Interviewer: A tyrosine sits amid the helical residues of this site, with hydrophobic side chains and an aspartate nearby. The target is a helix-turn-helix conjugative transposon-like domain-containing protein from Paenibacillaceae, and the binder is an antibody Fv, numbered sequentially along each chain.

Target: MEAQNDPRVVPDDEFLTLLHRAKQNDPEAVLQLIELYKGDILRVSKYIHSPAEDAVSDIILEFLELIKEQEDQDK

Starting design: VH: QVQLQQPGAELVRPGASVKLSCKASGYPFVFHYMNWFKQRPDQGLEWIGRIRPVFGLIHYNQKFKDKAILTVDRSSSTAYMQLSSLTSEDSAVYYCTRGLMSGGRPIILEYWGQGTSVTVSS VL: DVVMTQTPLSLPVSLGDQASISCRSSQTLLDSDGNTNLHWYLQKPGQSPKLLIYKVSNRASGVPDRFSGSGSGTDFTLKISRVEAEDLGVYFCSQDLQDPLTFGGGTKLEIK

How do they meet?

Designer: Every structure and outcome here is computed rather than measured. That tyrosine, target Tyr37, touches VH Phe31, Arg52 and Phe55. Both phenylalanines also reach target Phe63, while VH Arg52 and Arg98 form salt bridges with target Asp40 and Asp12, respectively.

Interviewer: VH Phe31 contacts target Phe15, Leu19, Tyr37, Phe63, Ile67 and Gln70. What does p.Phe31Trp do?

Designer: Predicted affinity is about the same, so phenylalanine stays. The pose shifts, and tryptophan trades target Gln70 for Leu33 and Leu66. The pocket seems to accommodate a larger aromatic without rewarding it.

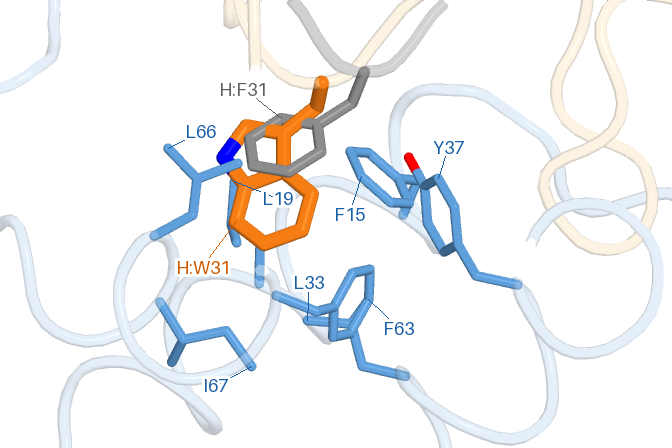
VH p.Phe31Trp, with the old side chain gray, the new one orange, and target residues including Phe15, Tyr37 and Phe63 blue. These views use one predicted model apiece and draw its polar contacts as dashes; only those that persist from model to model count as bonds in the text.

Interviewer: What about VH p.Ser102Ile with VL p.Asp33Tyr? The serine touches target Phe15, and the aspartate has no consistent partner.

Designer: The calculation strongly disfavors the pair. It cannot place the binder reliably, so contacts explain neither mutation's role.

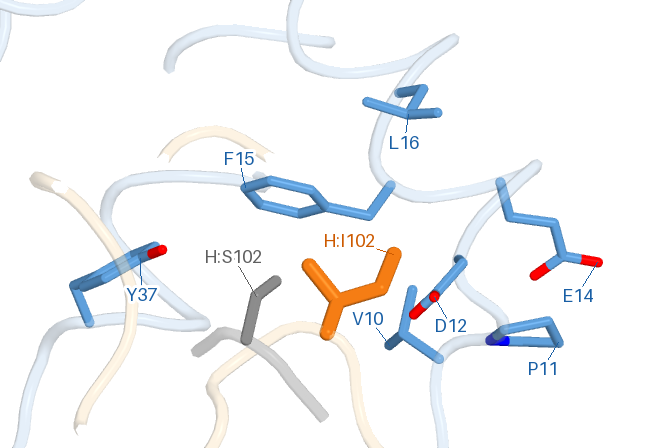
VH p.Ser102Ile, laid onto the earlier pose, near target Val10, Asp12 and Phe15.

Interviewer: VH Pro28 rests against target Phe15, Leu16 and Leu19. How does p.Pro28Met fare?

Designer: Predicted affinity decreases, and the pose is uncertain. Proline's compact ring may both fit this patch and shape CDR-H1.

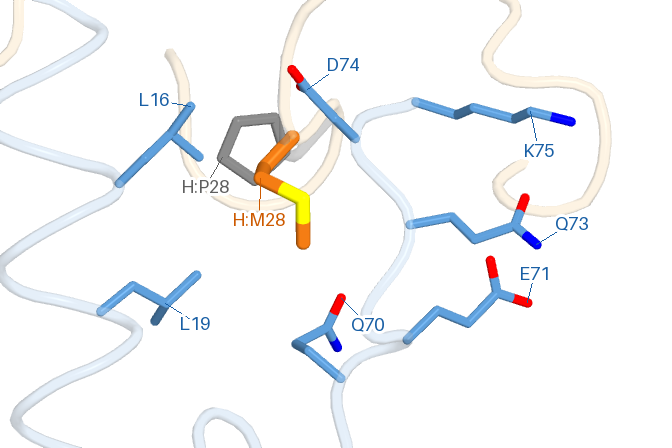
VH p.Pro28Met with target Leu16, Leu19 and Gln70.

Interviewer: And VL p.Ser57Lys, where serine makes no lasting target contact?

Designer: The calculation is essentially indifferent. Lysine finds no steady partner either, and the starting design stands.

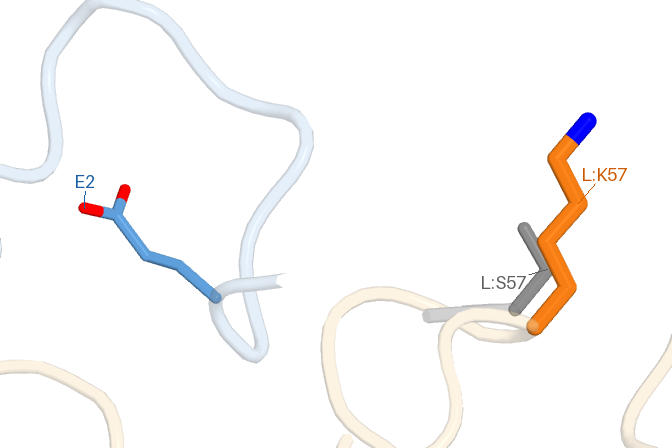
VL p.Ser57Lys with target Glu2.

Interviewer: Back at the CDR-H3 serine beside target Phe15, what comes of VH p.Ser102Thr?

Designer: Predicted affinity increases, making this the best design so far. Threonine only grazes target Arg8, Val9 and Val10, so contacts hardly explain the gain. Its branched side chain may steady the loop.

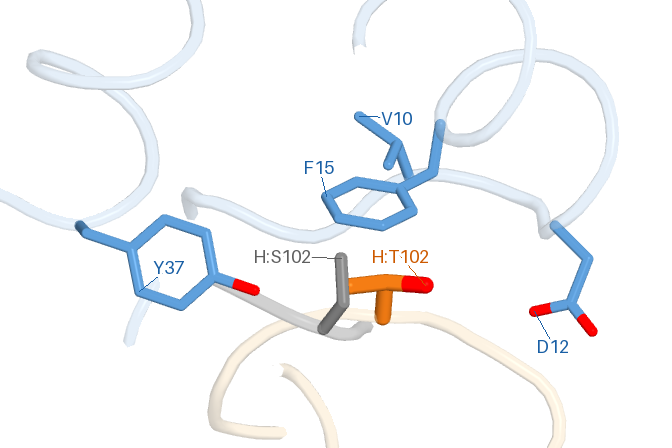
VH p.Ser102Thr with target Val10, Asp12 and Phe15.

Interviewer: On that background, a candidate combines VH p.Phe31Leu, in the hydrophobic pocket, with VH p.Met101Tyr, where methionine touches target Val10. What happens?

Designer: Predicted affinity decreases sharply. The new tyrosine keeps target Val10, but leucine loses target Phe63, Leu66, Ile67 and Gln70. An underfilled pocket is plausible, though this pair cannot separate the mutations.

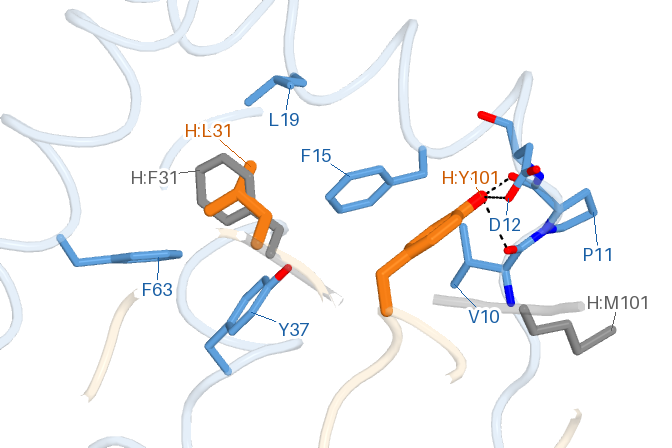
VH p.Phe31Leu and p.Met101Tyr with target Val10, Phe15 and Phe63.

Interviewer: What of VH p.Gly104Ser with p.Arg105Gly? Neither original residue consistently meets the target.

Designer: Predicted affinity holds roughly level, and the pair is not kept. Serine hydrogen-bonds to the backbone of target Asp40, and the new glycine brushes target Arg8. The bond may merely replace one with water.

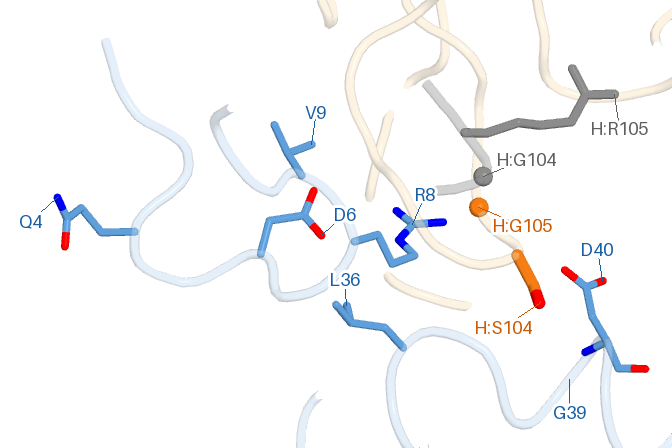
VH p.Gly104Ser and p.Arg105Gly with target Arg8 and Asp40.

Interviewer: VH Arg52 lies against target Tyr37 and pairs with Asp40. How does p.Arg52Tyr compare?

Designer: It is heavily disfavored by the calculation. Tyrosine touches both target residues but cannot form the salt bridge, suggesting that positive charge matters here.

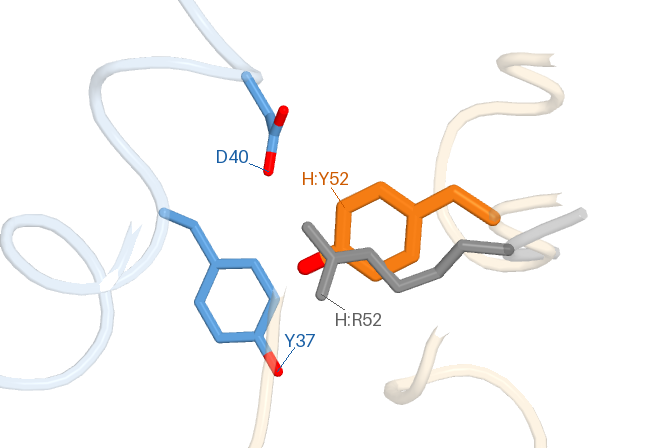
VH p.Arg52Tyr with target Tyr37 and Asp40.

Interviewer: And VH p.Met101Asp, replacing the methionine against target Val10?

Designer: Predicted affinity decreases. Aspartate touches target Val9 instead, and a short, charged side chain probably suits these valines poorly.

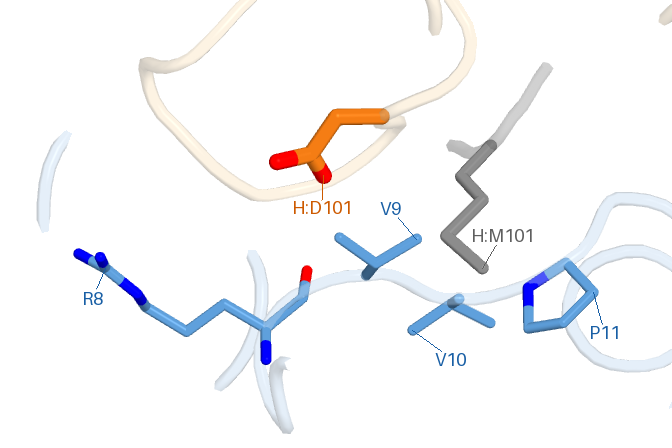
VH p.Met101Asp with target Val9 and Val10.

Interviewer: Suppose VH p.Val30Ile accompanies p.Arg105Gly. The valine just reaches target Gln70, while the arginine has no regular partner.

Designer: The calculation favors this candidate, and both mutations join the best design so far. Isoleucine meets target Leu66, which VH Phe31 releases, and glycine skims target Arg8. Added hydrophobic reach may help, but neither mutation appears alone, so credit remains unassigned.

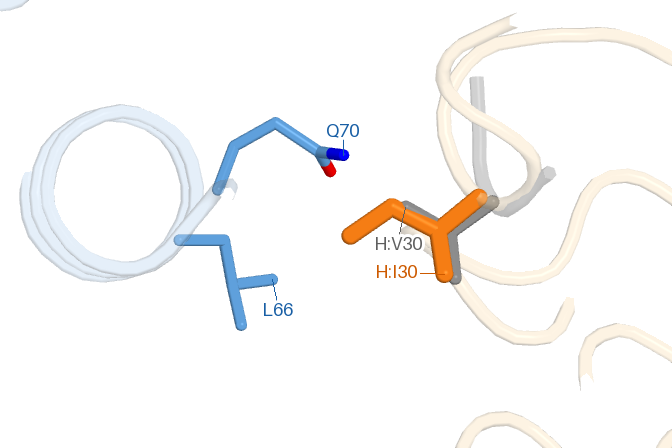
VH p.Val30Ile with target Leu66 and Gln70.

Interviewer: VH Pro53, in CDR-H2, has no persistent target contact. What does p.Pro53Ala bring?

Designer: An increase in predicted affinity, so it is carried forward. Alanine makes no steady contact either, leaving the gain unexplained. Perhaps it lets the loop bearing VH Arg52 and Phe55 settle better.

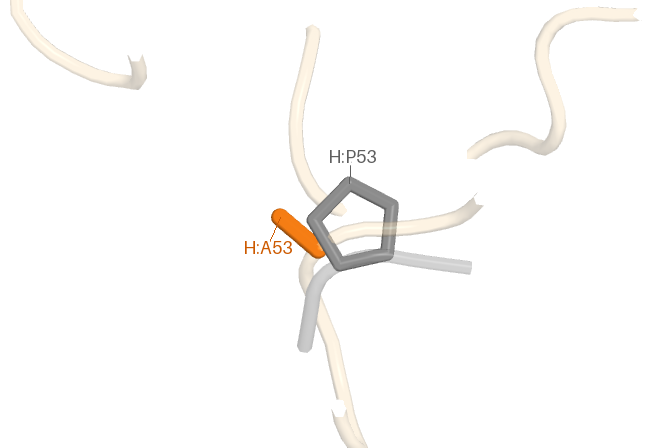
VH p.Pro53Ala, with no target residue close enough to draw.

Interviewer: How about VH p.Tyr27His with p.Arg98Gly? The tyrosine lightly touches target Gln73, and the arginine pairs with target Asp12.

Designer: Predicted affinity decreases steeply, and no dependable pose emerges. Glycine cannot supply that salt bridge, a possible cause, but histidine may contribute too.

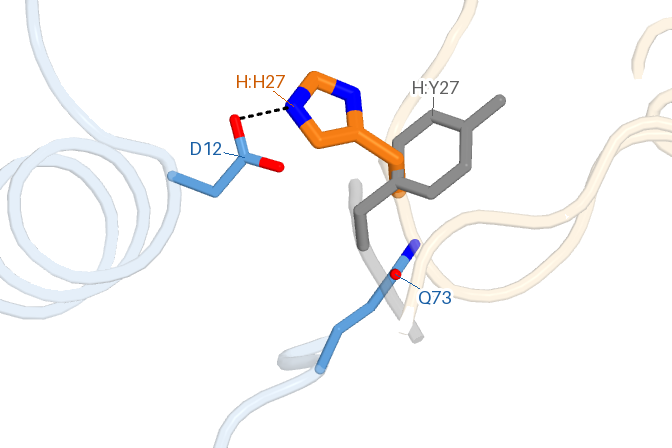
VH p.Tyr27His with target Asp12 and Gln73.

Interviewer: Consider VH p.Phe31His with p.Leu100Ala. The phenylalanine occupies the pocket, and the leucine leans on target Val9.

Designer: This pair is strongly disfavored by the calculation. In a shifted pose, histidine hydrogen-bonds to target Tyr37 but loses Leu19, Phe63, Ile67 and Gln70, while alanine scarcely reaches target Val9. Lost hydrophobic contact at either position could be responsible.

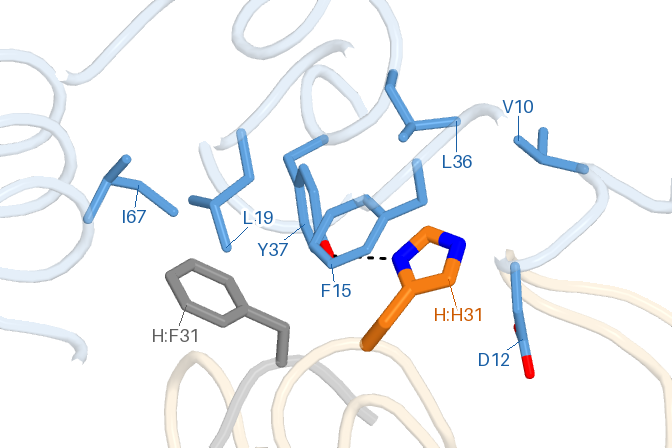
VH p.Phe31His with target Phe15, Leu36 and Tyr37.

Interviewer: VH Met101 now touches target Val10 and Phe15, with a backbone hydrogen bond to Val10, and VH Gly103 grazes target Leu36. What follows from p.Met101Glu with p.Gly103Pro?

Designer: Predicted affinity decreases. Proline settles against target Leu36 and Tyr37, while glutamate touches target Val9 and approaches Asp6. Charge repulsion or the loss of methionine's contacts may cost something, although proline's share is unknown.

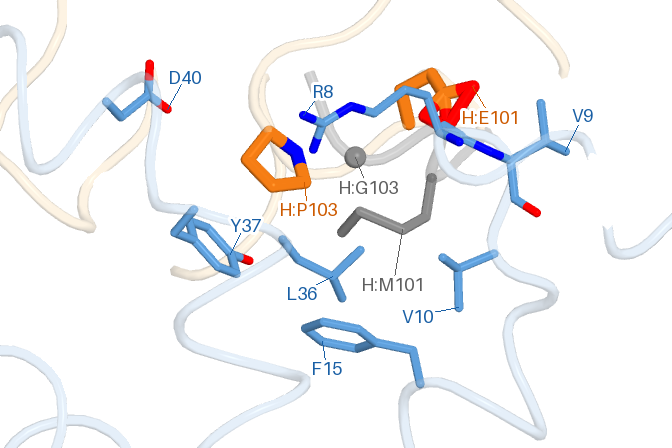
VH p.Met101Glu and p.Gly103Pro with target Val9, Leu36 and Tyr37.

Interviewer: And VH p.Gly26Glu, at a glycine without a stable target contact?

Designer: The calculation disfavors it. Glutamate gains no steady partner, VH Tyr27 picks up target Asp12 and Leu16, and VH Pro28 loses target Phe15. The cost may lie in a rearranged CDR-H1.

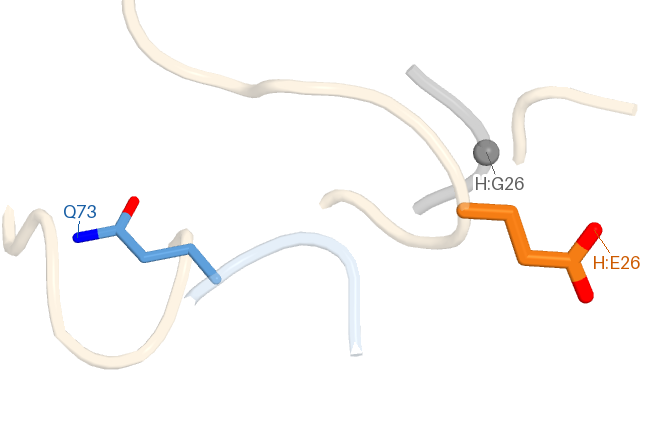
VH p.Gly26Glu with target Gln73.

Interviewer: What does VH p.Leu100Phe do where leucine meets target Val9?

Designer: It decreases predicted affinity. The ring keeps that contact, but neighboring VH Met101 stops resting against target Val10, so extra bulk may disturb the loop's fit.

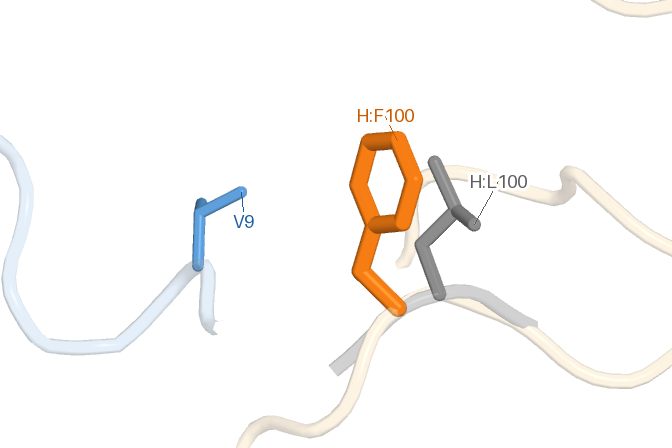
VH p.Leu100Phe with target Val9.

Interviewer: What about VH p.Phe31Leu alone? Here phenylalanine contacts target Phe15, Leu19, Phe63, Ile67 and Gln70.

Designer: The decrease in predicted affinity is large. Leucine keeps the backbone hydrogen bond to target Tyr37 but loses Phe63, Ile67 and Gln70, and VH Met101 loses target Val10 and Phe15. On this background the mutation is costly by itself, probably because leucine cannot span the pocket.

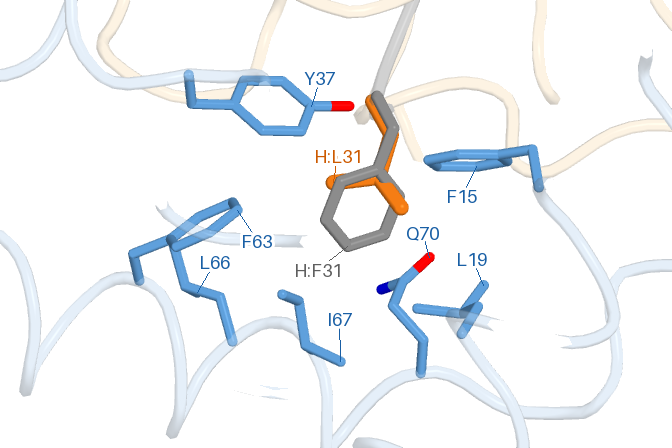
VH p.Phe31Leu with target Phe15, Tyr37, Phe63 and Ile67.

Interviewer: Which design is best overall?

Designer: The one carrying VH p.Val30Ile, p.Pro53Ala, p.Ser102Thr and p.Arg105Gly, with VL unchanged. The calculation favors it far above the start and models its interface confidently.

Final design: VH: QVQLQQPGAELVRPGASVKLSCKASGYPFIFHYMNWFKQRPDQGLEWIGRIRAVFGLIHYNQKFKDKAILTVDRSSSTAYMQLSSLTSEDSAVYYCTRGLMTGGGPIILEYWGQGTSVTVSS VL: DVVMTQTPLSLPVSLGDQASISCRSSQTLLDSDGNTNLHWYLQKPGQSPKLLIYKVSNRASGVPDRFSGSGSGTDFTLKISRVEAEDLGVYFCSQDLQDPLTFGGGTKLEIK

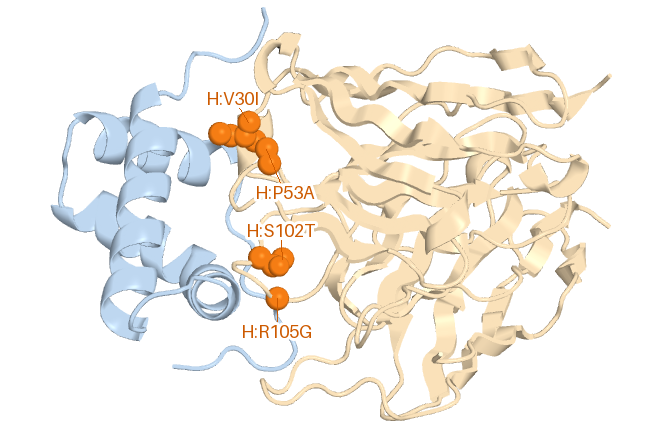
The whole final complex, target pale blue and binder pale orange, with side chains that differ from the start as orange spheres.

Interviewer: What does this target want from a binder?

Designer: The predictions favor a hydrophobic VH surface supported by salt bridges. VH position 31 needs a large aromatic, phenylalanine or tryptophan, reaching from target Phe15 to Phe63 and Ile67. Around it, VH Pro28 covers target Leu16 and Leu19, and VH Ile30 meets target Leu66. VH Phe55 lies against target Tyr37, Ile41 and Phe63, though no candidate varies it. Arginines at VH 52 and 98 suit target Asp40 and Asp12, with clearer evidence for 52.

Along the target loop at Val9 and Val10, the predictions prefer VH Leu100 and Met101. They also favor alanine at VH 53 and threonine at VH 102, possibly through loop shape. Within VH, they argue against smaller or more polar residues at 31, acids at 26 or 101, methionine at 28, phenylalanine at 100, and giving up either salt bridge.